# A nanobody against a Dyadobacter plasmid stabilization protein

The starting design is a nanobody that lays its CDR3 loop along a strand of the target, a plasmid stabilization system protein from Dyadobacter, while CDR2 rests against the target's helices. The structures and binding outcomes described here all come from a predictive model, and none has been measured.

Target sequence: MELILEKTFLKELKRCPAFVQKQVESVLESIFRATDIMHVPNCSVMQGKENKAYYRIRVGGYRIGLKYENGVVKIVTIITIQSRGDIYKKFPPK

Starting nanobody: QVQLQESGGGLVQPGGSLRLSCAASGFTISDRGMYWVRQAPEKGLEWVSTIIIYVDLVYYKESVKGRFTVSRDNAKNTLYLQMNSLKPEDAAQYYCATRDGYVISGGPDYRGQGTQVTVSS

Structure prediction before any mutation:
């Protein structure tokens, strides 16, 4: 799938522990190679329909927030990474 | 203004190696997604590799993974592509590129004039 990383996500990732950054690198590779969001491990819908929906991915004590757009091209936009306790404060966008 | 200048292309035999350079000006390479793309005659642009220096993420087209390595020198604001085990299908005009935003395999906004890689068969 086409993968877009938001600048805010990159700044947040940089502040994560190094072992989390390595785990996230593997997760992003899985998304990039996957043909559908349904094939991404530890990924659950938070809001919306399959064509335009917000998902979270569990990575240890962290959560990645993303938007999935299932059009002519399947696009995943990585929006944020937060601790599991903090993810719902900022994600999904209202 | 964004400017990119590629160099280091040439003629090589199959199995040979080349190192391409990309000197960037008008921006800092660590602040953007940087790209290598290529174009063979009568073909469209083909994505080769992406590096996001800020978080040290590198992606390769599957057919070049293990043979090509992207690196950089932040002090010289320069990106490199080390190409090993070159094949005839790697012959192309190679471009260093960048864009606004961080799209992994999307098309770039800006590219240089390119440098020619020819693999004799």
């Amino acid at each position: 799938m086409e993968l877009i990383l938001e600048k805010t996500f990159l700044k947040e990732l940089k502040r994560c522990p190094a072992f989390v950054q390595k785990q996230v690198e593997s997760v992003l590779e899985s998304i990039f190679r996957a043909t559908d969001i349904m094939h991404v491990p530890n990924c659950s819908v938070m809001q919306g329909k399959e064509n335009k929906a917000y998902y979270r991915i569990r990575v240890g004590g962290y959560r990645i927030g993303l938007k999935y757009e299932n059009g002519v091209v399947k696009i995943v936009t990585i929006i944020t990474i937060q601790s599991r306790g903090d993810i719902y404060k900022k994600f999904p966008p209202k | 203004q964004v400017q990119l200048q590629e160099s280091g292309g040439g003629l090589v035999q199959p199995g040979g190696s080349l190192r391409l350079s990309c000197a960037a000006s008008g921006f800092t390479i660590s602040d953007r997604g940087m790209y290598w793309v290529r174009q063979a005659p009568e073909k469209g642009l083909e994505w080769v590799s992406t590096i996001i220096i800020y978080v040290d993420l590198v992606y390769y087209k599957e057919s070049v993974k293990g043979r090509f390595t992207v690196s950089r020198d932040n002090a010289k604001n320069t990106l490199y592509l080390q190409m090993n085990s070159l094949k005839p299908e790697d012959a192309a005009q190679y471009y260093c590129a960048t864009r606004d935003g961080y799209v992994i395999s999307g098309g770039p906004d800006y590219r240089g004039q390119g440098t020619q890689v020819t693999v004799s068969s």

Numbering runs sequentially along each chain, without an antibody scheme. In CDR3, Tyr102 and Ile104 pair backbone to backbone with target Leu5 and Leu3. In CDR2, Tyr54 and Val55 cover target Leu10, while Leu57 and Tyr59 meet the target helix bearing Glu25, Glu29 and Phe32. From the framework, Trp47 touches target Phe32 and Lys65 forms a salt bridge with target Glu29.

## The paired strand and the helices beside it

What happens when p.Tyr102Met trades a ring for a flexible chain? It is predicted to be tolerated, ranking about level, and the start remains the best design so far. Methionine keeps the backbone hydrogen bond to target Leu5 and the contact with Leu10. The lost packing against Leu5 seems dispensable here.

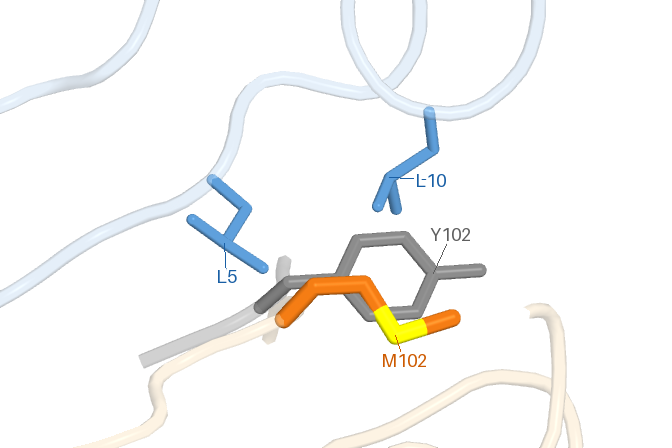
The p.Tyr102Met change, with the old side chain gray, the new one orange, and target Leu5 and Leu10 blue. Dashes in these pictures mark polar contacts in a single prediction; some don't hold up in repeat predictions, and the text doesn't count them.

How does p.Leu57Asp/p.Ile104Leu fare? It comes out far behind in the prediction, with no reliable placement. Binder Leu57 lay against target Glu25, which aspartate might repel, and Ile104 fitted among target Leu3, Leu5 and Phe32, where different branching might matter. Either change could be responsible.

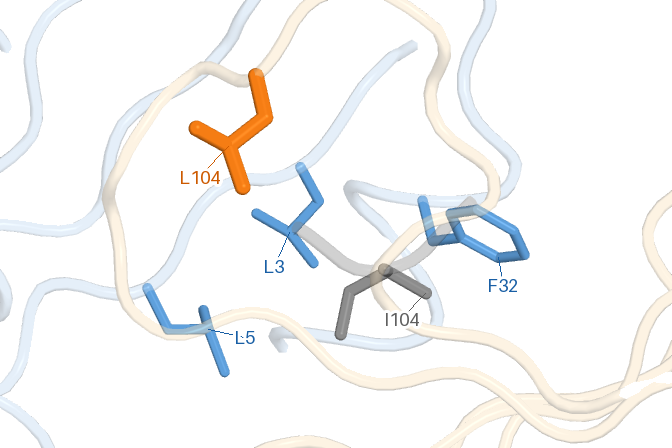
The p.Ile104Leu change, overlaid on the earlier pose, with target Leu3, Leu5 and Phe32.

And p.Leu57Lys/p.Tyr59Trp? The pair is predicted to be severely damaging, and the binding mode becomes uncertain. Lysine might seem a natural partner for target Glu25, but it arrives with a larger ring where binder Tyr59 met target Glu29 and Phe32, so their effects cannot be separated.

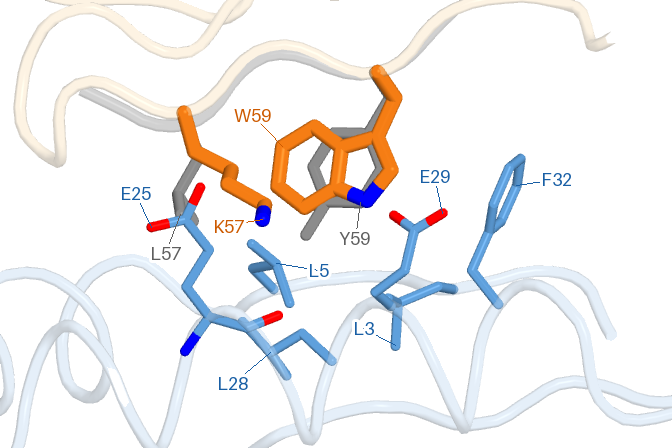
The p.Leu57Lys/p.Tyr59Trp changes, overlaid on the earlier pose, near target Glu25, Leu28, Glu29 and Phe32.

Where does p.Tyr54Asp/p.Tyr102Phe land? Far behind in the prediction. Binder Phe102 preserves tyrosine's contacts, whereas Asp54 only grazes target Lys14, giving up a backbone hydrogen bond and coverage of Leu10 and Lys11. This points to position 54, where a charge complementary to the lysines may not replace a broad ring.

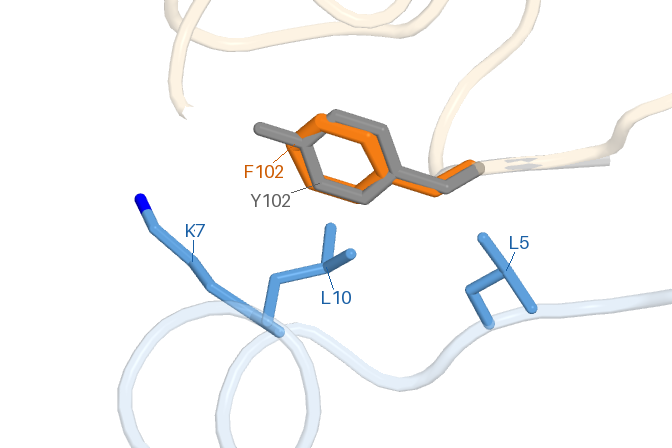
The p.Tyr102Phe change beside target Leu5, Lys7 and Leu10.

What should we expect from p.Tyr54Gln/p.Ile104Leu/p.Ser105Pro? Together they are predicted to be very damaging. Binder Gln54 retains only target Leu10, and Leu104 loses target Leu5, although Pro105 still meets target Phe32. Thinner packing in both loops is a plausible cause.

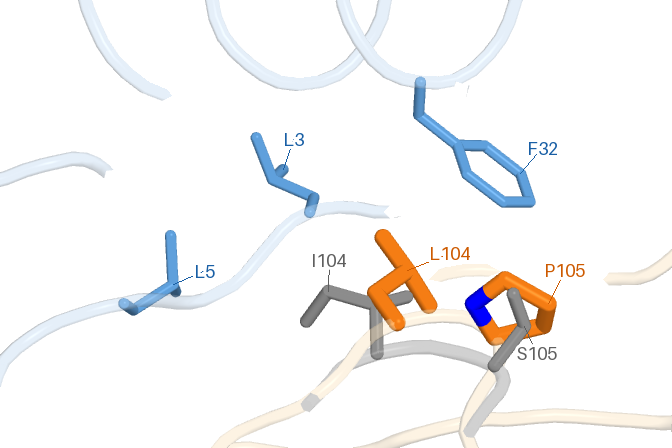
The p.Ile104Leu/p.Ser105Pro changes with target Leu3, Leu5 and Phe32.

What about p.Val55Ala/p.Leu57Val/p.Tyr102Arg? This variant falls far behind in the prediction and cannot be placed with confidence. Two side chains facing target Leu10 and Glu25 shrink, and a charge replaces the ring over target Leu5 and Leu10. All three may weaken nonpolar packing.

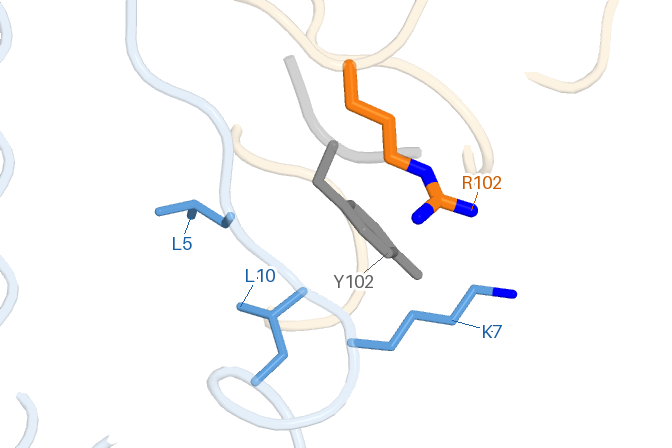
The p.Tyr102Arg change near target Leu5, Lys7 and Leu10.

## Along CDR3

Does p.Gly106Tyr make a difference? It is predicted to be advantageous and is carried forward in the best design so far. Neither residue holds a steady target contact at this stage, yet binder Tyr54 gains target Lys7, Val55 gains target Lys14, and Ser105 gains target Glu2. Replacing flexible glycine may help indirectly by settling the loop.

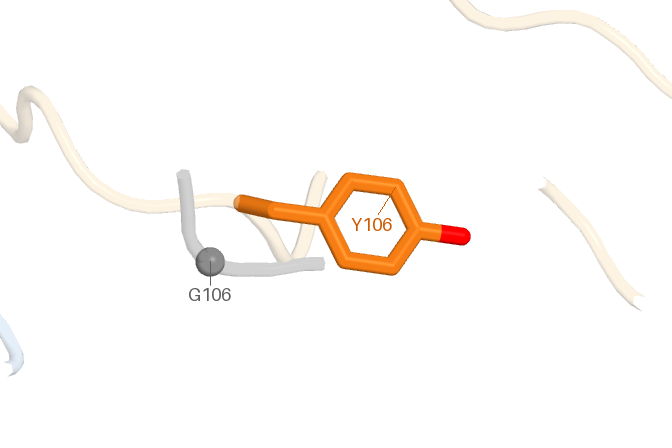
The p.Gly106Tyr change, with the old binder overlaid on the new pose.

On that background, what does p.Tyr102Glu do? It comes out far behind in the prediction, without a dependable pose. The binder's ring covered target Leu5, Lys7 and Leu10, and any attraction to the lysine probably fails to repay placing a charge against two leucines.

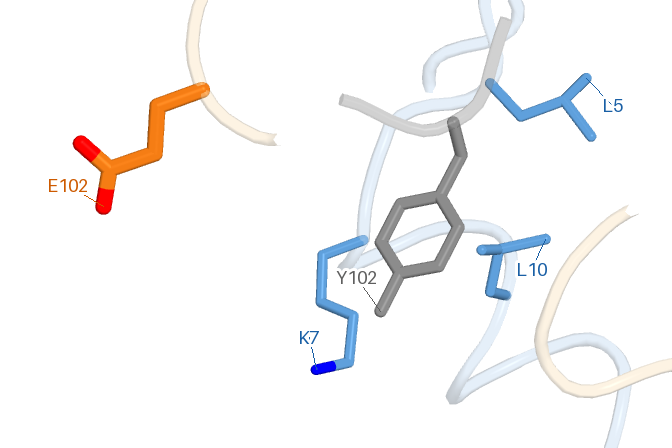
The p.Tyr102Glu change, overlaid on the earlier pose, with target Leu5, Lys7 and Leu10.

How is p.Ile104Tyr received? It is predicted to be highly damaging, leaving the docking unresolved. Isoleucine sat among target Leu3, Leu5 and Phe32 while its backbone bonded to Leu3. A long ring with a polar tip may not fit without disturbing that pairing.

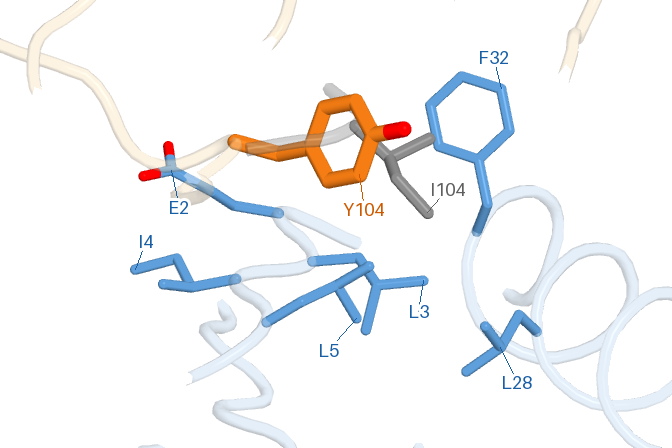
The p.Ile104Tyr change, overlaid on the earlier pose, amid target Leu3, Leu5, Leu28 and Phe32.

## Across both loops

What follows from p.Tyr54Trp/p.Val58Ala/p.Arg99Gly? The prediction puts it far behind, with no trustworthy arrangement. Glycine cannot make binder Arg99's salt bridge to target Glu2, and tryptophan enlarges a ring lying along target Lys7, Leu10, Lys11 and Lys14. Binder Val58 only brushed target Glu25, but none of the three is tested alone.

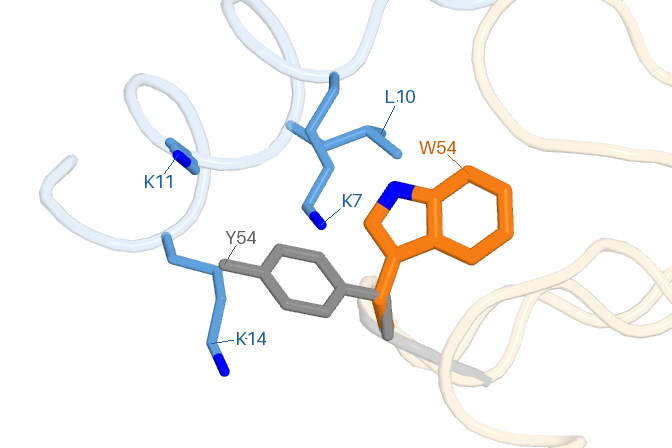
The p.Tyr54Trp change, overlaid on the earlier pose, with target Lys7, Leu10, Lys11 and Lys14.

What would you expect of p.Val58Ile/p.Val103Thr? It is predicted to be strongly damaging, and no clear pose emerges. One change adds a carbon near target Glu25, and the other puts a hydroxyl where valine met target Ile4. Those modest contacts do not readily explain so large a loss.

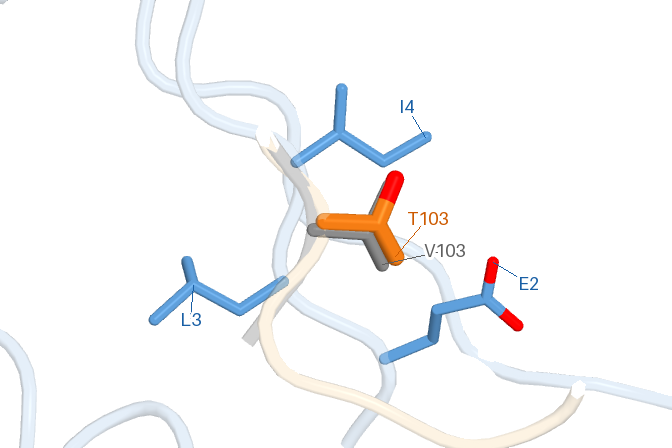
The p.Val103Thr change beside target Glu2, Leu3 and Ile4.

And p.Ser105Met alone? It finishes far behind in the prediction. Methionine still touches target Phe32 but loses serine's contact with Glu2 and hydrogen bond to the Leu3 backbone. Binder Arg99's salt bridge and Tyr59's bond to the target Glu25 backbone also vanish, suggesting that a small polar residue helps seat the wider interface.

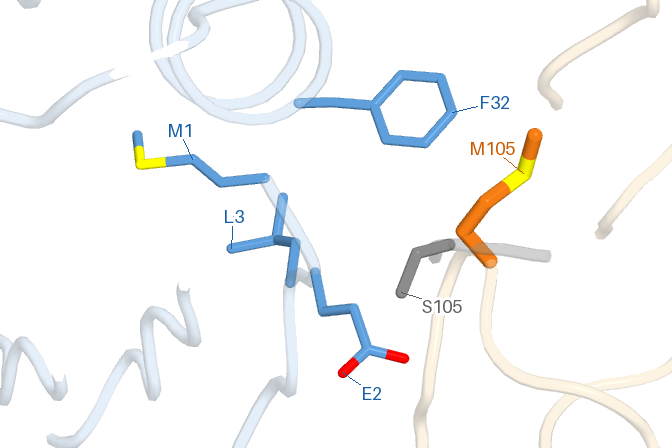
The p.Ser105Met change with target Met1, Glu2, Leu3 and Phe32.

How does p.Val55Tyr compare? It comes out behind in the prediction. Tyrosine keeps valine's contacts with target Leu10, Leu13 and Lys14, reaches Glu25 and hydrogen bonds to Gln21. The contacts do not explain the decline, a reminder that touching more need not mean ranking higher.

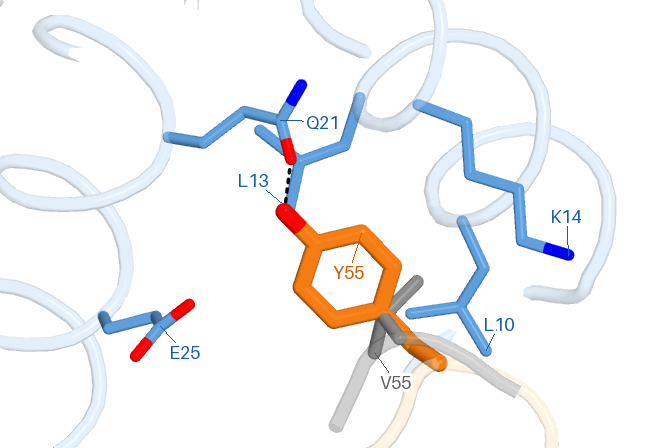
The p.Val55Tyr change among target Leu10, Leu13, Lys14, Gln21 and Glu25.

Where does p.Val55Asp/p.Arg99Lys/p.Tyr102Phe stand? It comes out ahead in the prediction, and all three changes enter the best design so far. Binder Lys99 and Phe102 keep their predecessors' contacts, while Asp55 loses target Lys14. Elsewhere, binder Ile52 reaches target Leu5 and Leu10, and Tyr54 regains its backbone hydrogen bond to target Lys14. In exchange, binder Val103 leaves target Ile4, and Ser105 lets go of target Leu3 and Phe32. The interface seems to resettle, and no single change can take the credit.

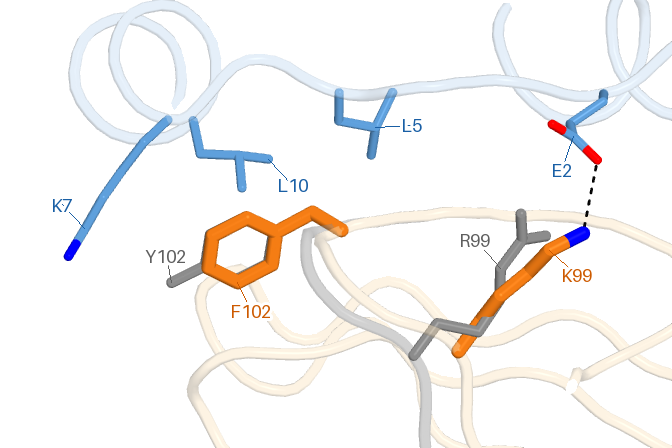
The p.Arg99Lys/p.Tyr102Phe changes with target Glu2, Leu5, Lys7 and Leu10.

What then of p.Lys99Arg/p.Ile104Leu? It is predicted to be severely damaging, with the binder's position in doubt. Arginine bridged to target Glu2 in earlier designs, so suspicion falls on leucine's fit against target Leu3, Leu5 and Phe32, though that change is never isolated.

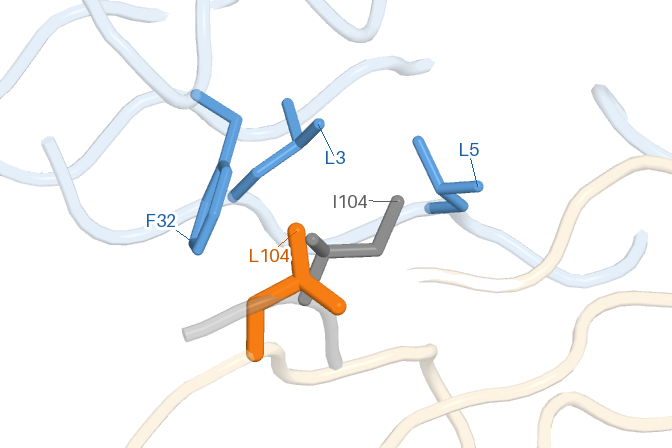
The p.Ile104Leu change beside target Leu3, Leu5 and Phe32.

How does p.Asp55Val/p.Gly107Asn turn out? The pair is predicted to be advantageous and joins the best design so far. The restored valine touches target Leu10 and Lys14, where aspartate touched Leu10 and Leu13. Binder Asn107, like glycine, has no steady partner, but Ser105 gains a hydrogen bond to target Glu2. Meanwhile, binder Ile52 loses target Leu10, and Tyr54 loses target Lys11 and its bond to Lys14. A nonpolar neighbor for Leu10 or a less flexible loop could account for the gain.

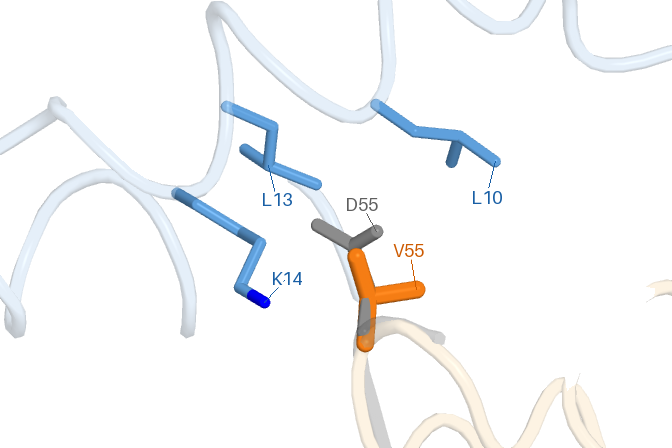
The p.Asp55Val change with target Leu10, Leu13 and Lys14.

What does p.Ile52Trp bring? It drops far behind in the prediction. Tryptophan still meets target Leu5, and binder Tyr59 gains target Leu28. However, binder Ile104 loses target Leu5, Tyr54 loses target Lys7, and Lys99's salt bridge breaks. The bulky ring may be displacing its neighbors.

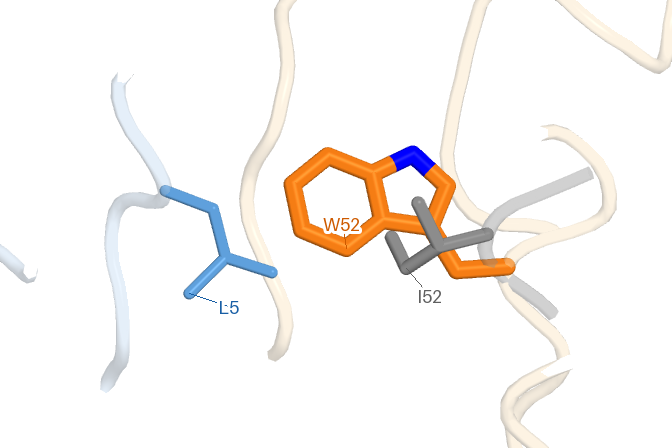
The p.Ile52Trp change against target Leu5.

## The interface as a whole

The best design overall carries p.Arg99Lys/p.Tyr102Phe/p.Gly106Tyr/p.Gly107Asn. It comes out far ahead of the start in the prediction, with a confidently modelled interface.

Final nanobody: QVQLQESGGGLVQPGGSLRLSCAASGFTISDRGMYWVRQAPEKGLEWVSTIIIYVDLVYYKESVKGRFTVSRDNAKNTLYLQMNSLKPEDAAQYYCATKDGFVISYNPDYRGQGTQVTVSS

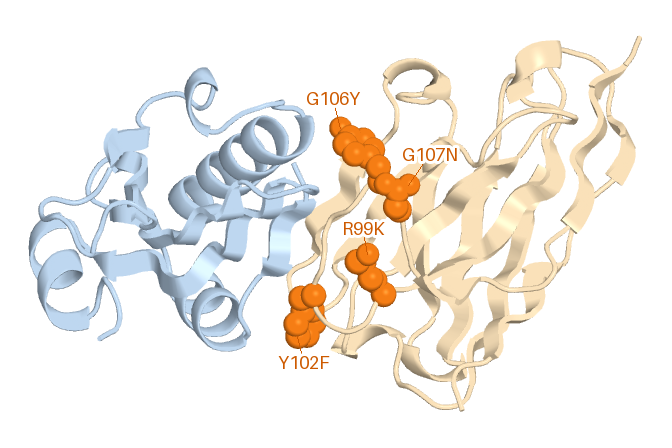
The final complex, with the target pale blue, the binder pale orange, and side chains that differ from the start as orange spheres.

So what does this target want? The predictions favor a CDR3 that pairs with the target's Leu3 and Leu5 backbone, offering a largely nonpolar side chain at binder position 102 and isoleucine at 104. Facing target Glu2, they favor a positive charge at 99 and a small polar residue at 105. They also prefer tyrosine to glycine at 106, where it ends up touching target Phe32 and hydrogen bonding to its backbone.

On the helices, the favored designs keep binder Tyr54 and a compact residue at 55 around target Leu10, with Leu57 and Tyr59 along target Glu25 and Glu29. The single changes argue against glutamate at binder position 102 and added bulk at 52, 55, 104 or 105. Less directly, the combined changes caution against leucine at 104 and against replacing Tyr54 or Leu57.